# Mutating a nanobody against a Cellulophaga GNAT family acetyltransferase

The starting design was a 118-residue nanobody, modelled against a helix and the neighbouring strands of a GNAT family acetyltransferase from Cellulophaga. All structures here were computed, and every verdict on binding is a prediction drawn from the modelled interface, not a measurement.

Target sequence: MIEIKEITAEETYPLRHEVMYPNHPFEYIKLPKDQEGKHFAVVNNAKNVTVVSLFFENDNAQFRKLATLESEQGKGYASKLLDFIIAYAKTKNAKKLWCNARVNKTNYYKKFGLKETHKTYTEAGIDFIILEMDLI

Starting nanobody: QVQLVESGGGLVQPGGSLRLSCAASGFAFGDSLMTWVRQAPGKGPEWIAVIWGDGSLYRTDSTKGRFTISRDNAKNTLYLQMTSLKPEDTALYYCAKEVPRRGGRDYRGPGTQVTVSS

The predicted pose of the binder on its target:
Amino acid sequence: MIEIKEITAEETYPLRHEVMYPNHPFEYIKLPKDQEGKHFAVVNNAKNVTVVSLFFENDNAQFRKLATLESEQGKGYASKLLDFIIAYAKTKNAKKLWCNARVNKTNYYKKFGLKETHKTYTEAGIDFIILEMDLI
Amino acid sequence: QVQLVESGGGLVQPGGSLRLSCAASGFAFGDSLMTWVRQAPGKGPEWIAVIWGDGSLYRTDSTKGRFTISRDNAKNTLYLQMTSLKPEDTALYYCAKEVPRRGGRDYRGPGTQVTVSS
Repeated sequence: MIEIKEITAEETYPLRHEVMYPNHPFEYIKLPKDQEGKHFAVVNNAKNVTVVSLFFENDNAQFRKLATLESEQGKGYASKLLDFIIAYAKTKNAKKLWCNARVNKTNYYKKFGLKETHKTYTEAGIDFIILEMDLI
Repeated sequence: QVQLVESGGGLVQPGGSLRLSCAASGFAFGDSLMTWVRQAPGKGPEWIAVIWGDGSLYRTDSTKGRFTISRDNAKNTLYLQMTSLKPEDTALYYCAKEVPRRGGRDYRGPGTQVTVSS
């Protein structure tokens, strides 16, 4: 049975580490505002298989750390969770949804209505672009 | 054209039960992401439950275990079964359809009133 659940920030950490930053110290995956965020998982048979974190500030919502367990990739779980958080943010009256995207992942996010901005940056040798969509 | 029409609300005593229905037309209901939302007087909208076309679901913690979302794709109908109702559940309840992966307003019905009072 597939269920989406709100989870704690700490419950996202295993997937953040295993999937996104397996070669970094565990502290690298933590975000300063984790305790203020809303965190969600796709759950299959009591196991978190995809996670995402959502942060609200100044009438905008930001999502970060969308990660799917490697053995569960390609099953549409990340897409299901993205559709969920878009709908969730609209219900919370957010005006905009945005994220920091690695440049090589931009095409995936565009499928959900996110559009490139002029804001780019490089961090630790990786190129990022800010993507956003109007929710209103 | 998308249409959503809720029914099944009313006055009920604390501890009682109600089943809300949302009749849907004008879109491919079986593929849609559907929600129940409530709005109490003087409060913002509260997202209660979400159901995907395949039956996957999310339920908010405040009504978890008391409210059950379901769908009948053959009848294009969304349901909310409510049990153990409390005065704080008093609100206008409406169903919504997620706008496609582009900006824009949710499609929502006019809602059905649920009043929980002695």

Residues are numbered sequentially along each chain, not by an antibody scheme. The nanobody's framework residue Trp47 lay against target Phe84, Ala87, Tyr88 and Thr91, while Trp52 and Tyr58 of CDR2 covered target Ile4 and Phe84. Also in CDR2, Leu57 hydrogen bonded backbone to backbone with target Ile4, and Asp54 and Arg59 formed salt bridges with target Lys80 and Glu3, respectively. From CDR3, Arg101 paired with target Asp83 and rested on Phe112.

1. D54S/R101P was predicted to bind much worse than the starting design. The mutations removed the charges that had paired with target Lys80 and Asp83, and the nanobody could no longer be placed reliably. Loss of the salt bridges was a likely cause, although proline may also have distorted CDR3, and the effects could not be separated.

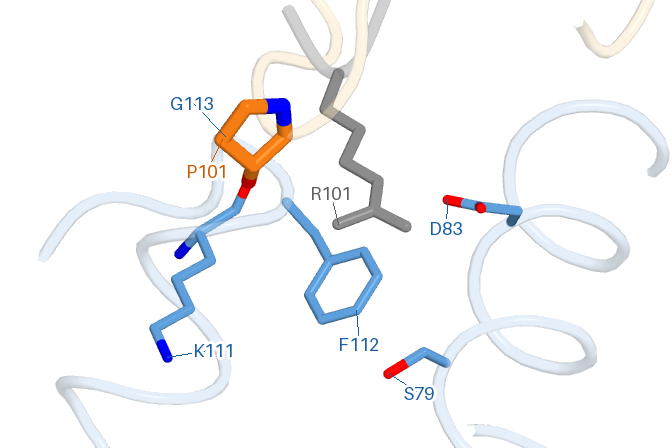
R101P is shown near target Asp83 and Phe112, with the old side chain in gray, the new one in orange and target residues in blue. Dashes in these pictures mark polar contacts in a single prediction; the text follows the consensus of the predictions, so the two can differ.

2. R59K/R101T/G103V was computed to be unfavorable. Lys59 did not keep arginine's salt bridge to target Glu3, and Thr101 still touched target Phe112 but could not form an ion pair with Asp83. Val103 added packing against target Asp134 and Ile136, and the nanobody's Pro100 settled against target Asp83 and Ile86, apparently without making up for the lost charge pairing.

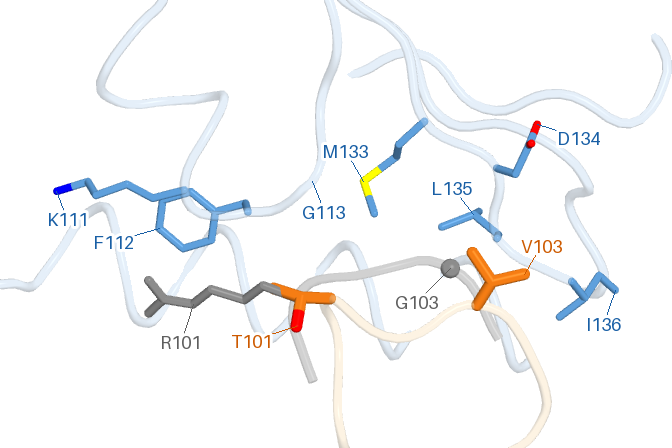
R101T and G103V are shown with target Phe112 and the stretch from Met133 to Ile136.

3. With D54G alone, predicted binding was much weaker. Glycine left no carboxylate in this part of CDR2 to meet target Lys80, and no dependable binding geometry emerged. This suggested that the salt bridge helped to position the loop, though the flexibility of glycine could also have contributed.

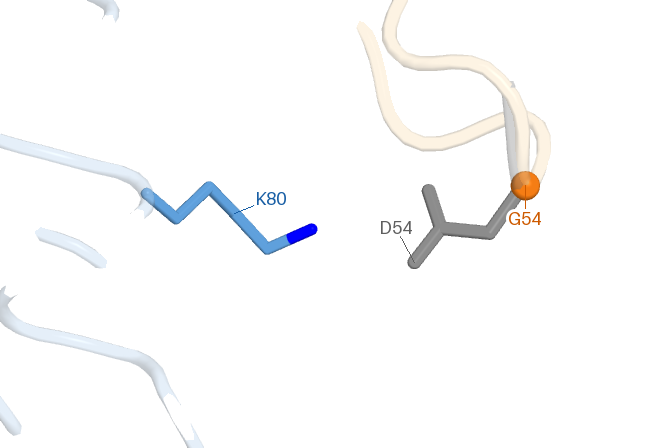
D54G is shown beside target Lys80, with the variant laid onto the earlier design's pose.

4. L33H was strongly disfavored by the calculation. Leu33, in CDR1, had only grazed target Asp83 and Ala87, and histidine made no lasting contact. The nanobody's Leu57 also slipped off target Glu3. These small changes did not explain so large a penalty, but a polar ring may have fitted poorly where an aliphatic chain had been.

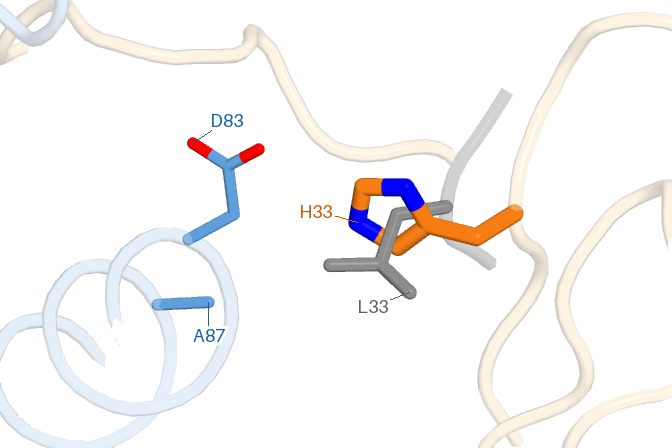
L33H is shown with target Asp83 and Ala87.

5. D106E was computed to be favorable, and this became the best design so far. Asp106 in CDR3 had brushed target Lys90, whereas the longer glutamate had no persistent target partner. The benefit therefore seemed indirect: elsewhere in the loop, Pro100 came to rest on target Asp83, and Arg105 hydrogen bonded to the backbone of target Lys90.

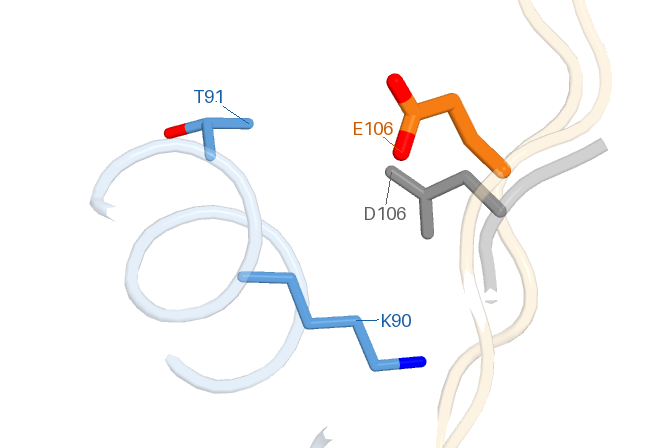
D106E is shown with target Lys90 and Thr91.

6. When L33M/L57I/V99E was added, the modelled interaction got stronger, and all three mutations were carried forward. The flexible Met33 packed against target Asp83, which leucine had scarcely reached. Ile57 kept the contact with target Glu3 and the backbone bond to Ile4, but not a backbone bond to Ile2. Glu99 gave up valine's backbone bond to target Lys90, while nearby Pro100 gained target Ile86 and Gly103 bonded to the backbone of target Ile136. Closer packing on the helix may have helped, but no single mutation could be credited.

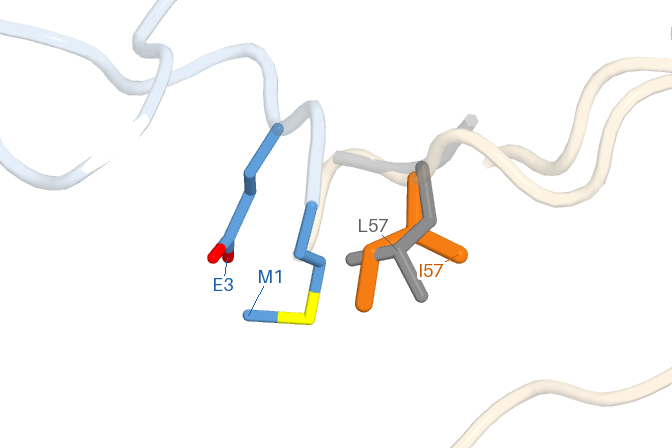
L57I is shown with target Met1 and Glu3.

7. M33Y was predicted to bind much worse than the best design so far. Methionine had fitted against target Asp83, but with tyrosine the complex had no trustworthy arrangement. Together with the histidine result, this suggested that the site accepted a pliable, nonpolar chain more readily than a rigid ring.

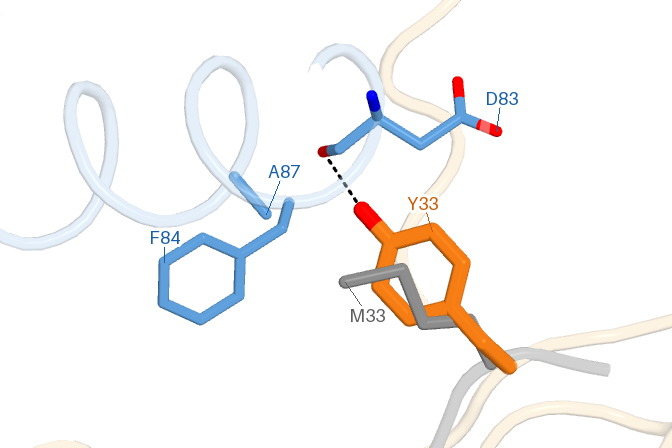
M33Y is shown with target Asp83, Phe84 and Ala87.

8. Y58V/E98N/G103L left predicted binding about the same and was not kept. Val58 touched target Ile4 and Phe84 as tyrosine had, Asn98 sat closer to target Ala87, and Leu103 exchanged a backbone bond for packing along target Asp134, Leu135 and Ile136. In the framework, Val37 and Pro45 met target Thr91 as Trp47 left Thr91 and Ala87. Gains and losses may have cancelled, and the ring at nanobody position 58 appeared dispensable.

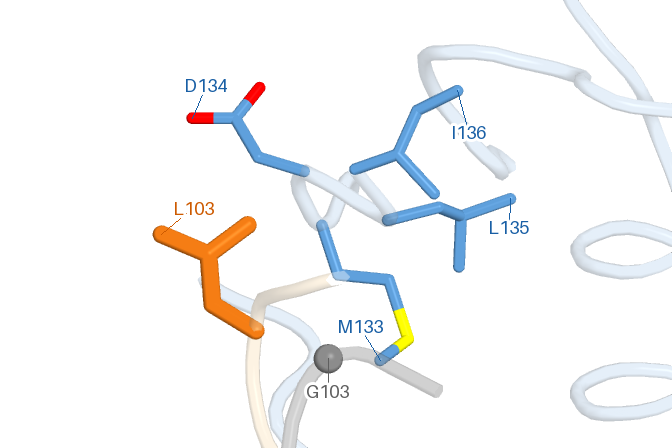
G103L is shown with target Asp134, Leu135 and Ile136.

9. R101Y was computed to be highly unfavorable. Arginine had both lain against target Phe112 and paired with Asp83, and without it the nanobody found no well-defined position. Tyrosine could in principle pack on a phenylalanine but carries no positive charge, so this single mutation pointed to a need for arginine's charge and reach.

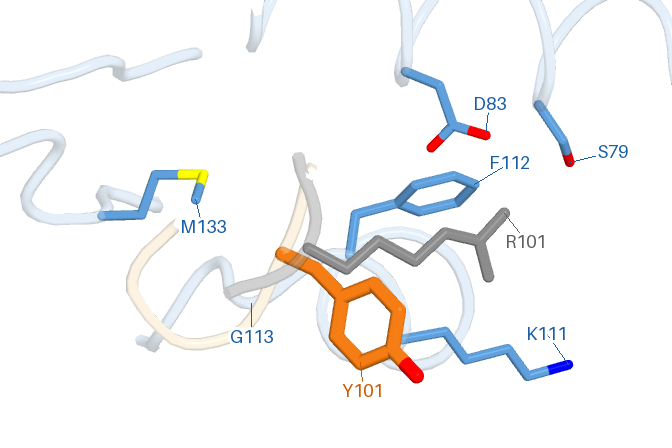
R101Y is shown with target Asp83, Lys111 and Phe112.

10. W52F/Y58G was favored by the calculation and became the best design so far. Phe52 kept tryptophan's contacts with target Ile4 and Lys80 but not Phe84, and Gly58 only skimmed target Glu3 and Ile4 where tyrosine had covered Ile4 and Phe84. Framework Val37 and Pro45 took over target Thr91 from Trp47, and Glu98 of CDR3 took over target Ala87. Trimming CDR2 may have let the whole nanobody seat differently, although the share of each mutation was unresolved.

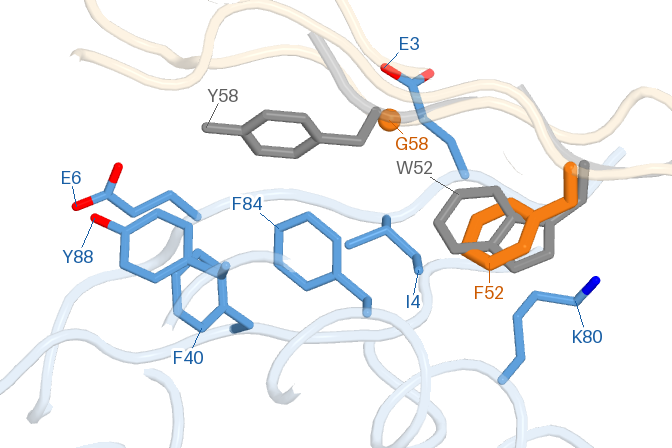
W52F and Y58G are shown with target Glu3, Ile4, Lys80 and Phe84.

11. G58L made the modelled interaction much weaker. Leucine reached target Ile4, Lys5 and Phe84, where glycine had made little contact, but its neighbour Ile57 lost its packing on target Glu3. The added side chain may have disturbed the fit of CDR2 along the target strand. Size alone was an insufficient explanation, since tyrosine and valine had been accommodated in earlier backgrounds.

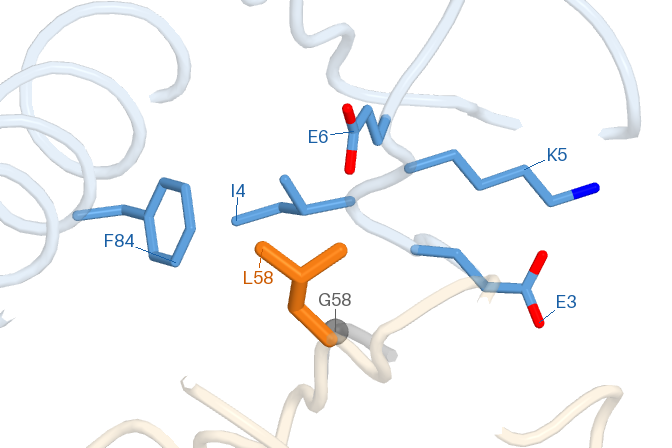
G58L is shown with target Glu3, Ile4, Lys5 and Phe84.

12. For M33F/F52W/R102G, predicted binding was much weaker. Phe33 lay on target Asp83 and Ala87, where methionine had by now been touching Asp83 and Phe84. Trp52 regained target Phe84, and nanobody residue 102 had no stable contact before or after. Val37 and Pro45 withdrew from target Thr91, and Ser56 in CDR2 lost its hydrogen bond to target Lys80. Another ring at position 33 was a plausible cause, though not an isolated one.

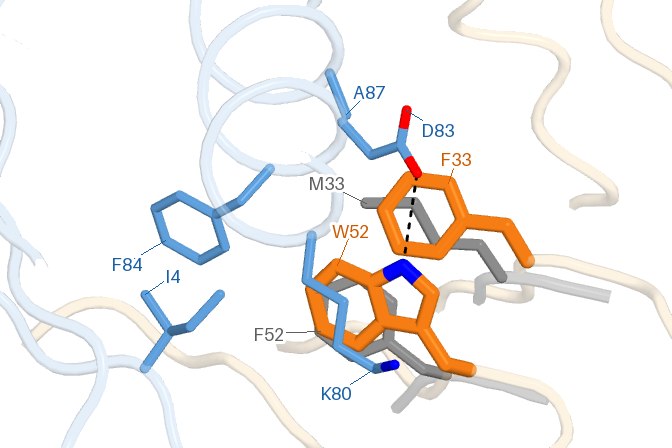
F52W and M33F are shown with target Ile4, Lys80, Asp83, Phe84 and Ala87.

13. F52W/I57L/G58F was predicted to bind worse. CDR2 nearly returned to its starting form: Trp52 and Phe58 covered target Ile4 and Phe84, and Leu57 recovered the backbone bond to target Ile2. The framework reverted too, with Trp47 replacing Val37 and Pro45 on target Thr91, and the nanobody's Val50 lost target Phe84. This supported the idea that the slimmer CDR2 allowed better overall seating.

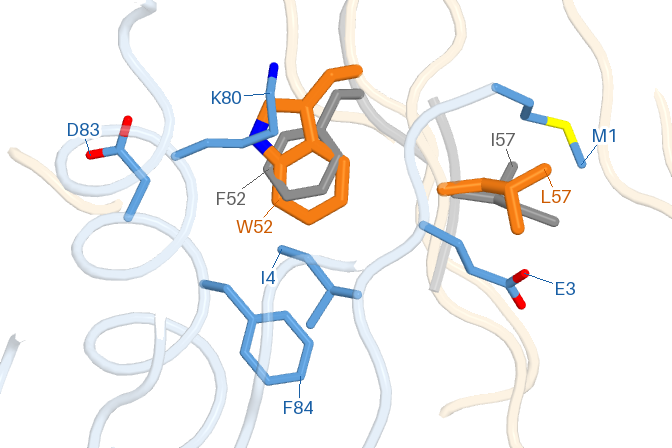
F52W and I57L are shown with target Glu3, Ile4, Lys80 and Phe84.

14. The calculation strongly disfavored E98R/R101N. The short, neutral Asn101 lost the salt bridge to target Asp83 and hardly reached Phe112. Arg98 made only glancing contact with target Asp83 and Ala87, and Pro100 lifted away from target Ile86. A positive charge elsewhere in CDR3 apparently did not substitute for Arg101.

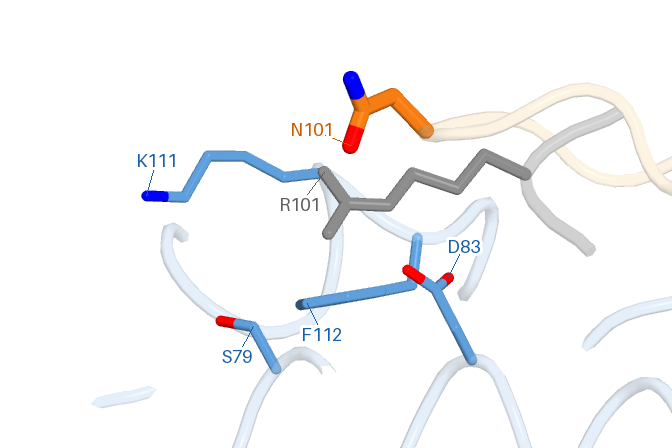
R101N is shown with target Asp83, Lys111 and Phe112.

15. V50I/I57T/R101G was computed to be very unfavorable. Ile50 stayed on target Phe84, and Thr57 kept the backbone bond to target Ile4 while losing the packing on Glu3. Gly101 forfeited the salt bridge and most of the contact with target Phe112, and Pro100 left target Asp83 and Ile86. Given the earlier results, the missing arginine was the likeliest cause.

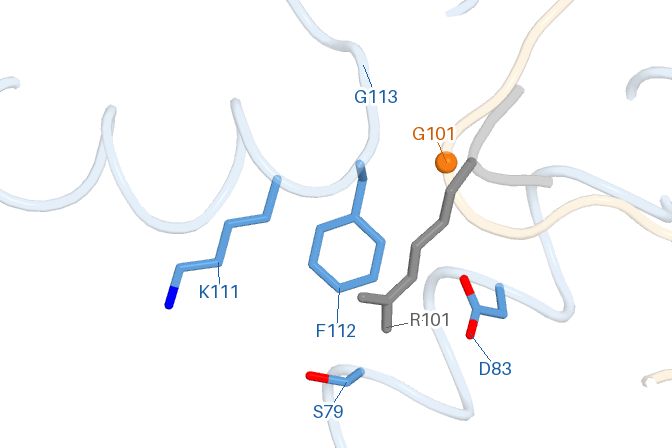
R101G is shown with target Asp83, Lys111, Phe112 and Gly113.

16. With I57W/E106Q, the modelled interaction was essentially unchanged, and neither mutation was retained. Trp57 preserved the contact with target Glu3 and the backbone bond to Ile4, consistent with a position that worked largely through its main chain. Gln106 packed against target Lys90 and hydrogen bonded to Thr91, both of which glutamate had only grazed. The nanobody's Arg59 lost its salt bridge to target Glu3, perhaps offsetting that gain.

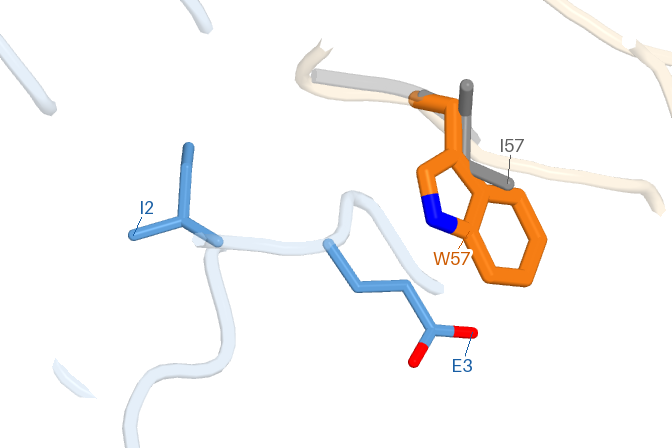
I57W is shown with target Ile2 and Glu3.

17. F52W/E106D was disfavored by the calculation. Trp52 again reached target Phe84 and Asp106 formed a salt bridge with target Lys90, while Ser56 lost its hydrogen bond to target Lys80. The contacts did not readily account for the result, but it agreed with the earlier predicted gains from designs that introduced Glu106 and Phe52.

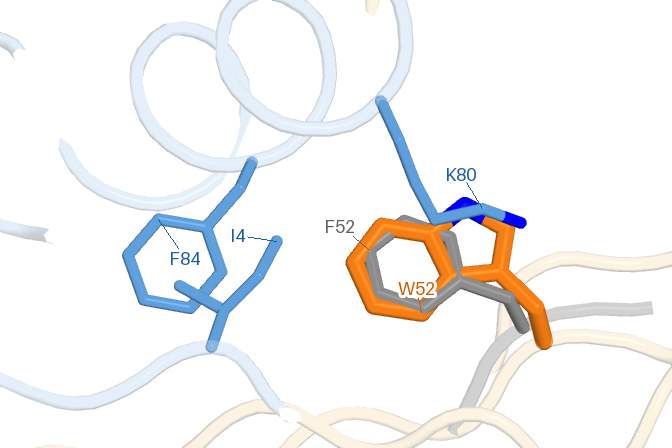
F52W is shown with target Ile4, Lys80 and Phe84.

18. S56G/R102V/G104R was predicted to bind much worse. Gly56 lacked the hydroxyl that had bonded to target Lys80 and kept only faint contact with Ile2. In CDR3, Val102 gained a backbone bond to target Lys90, and Arg104 leaned on target Ile136. Losing the serine may have outweighed these additions, or replacing Gly104 may have strained the loop.

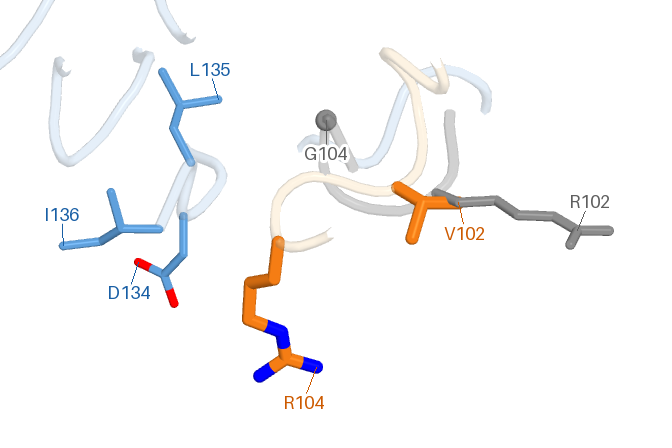
G104R and R102V are shown with target Asp134, Leu135 and Ile136, with the old binder laid onto the new pose.

Design 10 was the best overall. It carried L33M/W52F/L57I/Y58G/V99E/D106E, had a confidently modelled interface, and was predicted to bind much better than the starting design.

Final nanobody: QVQLVESGGGLVQPGGSLRLSCAASGFAFGDSMMTWVRQAPGKGPEWIAVIFGDGSIGRTDSTKGRFTISRDNAKNTLYLQMTSLKPEDTALYYCAKEEPRRGGREYRGPGTQVTVSS

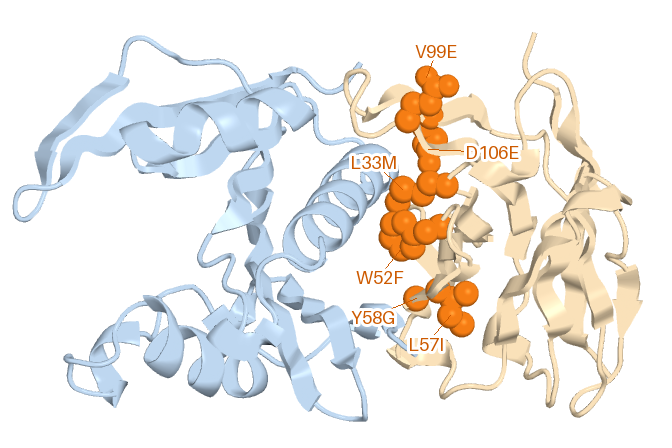
The final complex is shown with the target in pale blue, the nanobody in pale orange and the side chains that differ from the start as orange spheres.

Against this target, the predictions favored charged partners for Lys80 and Asp83 on its helix. The nanobody's Asp54, supported by the hydroxyl of Ser56, met the lysine, while Arg101 paired with the aspartate and lay on target Phe112. Every design that replaced Asp54 or Arg101 was computed to be unfavorable. Along the target strand, nanobody position 57 supplied a backbone bond to Ile4 and tolerated different hydrophobic side chains, while Arg59 paired with target Glu3.

For the nonpolar surface, the predictions favored moderate bulk: a flexible Met33, Trp47 and Val50 around target Phe84, Phe52 combined with Gly58 near target Ile4, and Val37 and Pro45 on target Thr91. In CDR3 they favored glutamate over aspartate at position 106, seemingly for indirect reasons. They argued against rings at nanobody position 33, leucine at 58, and combinations that restored tryptophan at 52. Added contacts often came with weaker predicted binding when the charge pairs or the seating of the nanobody were disturbed.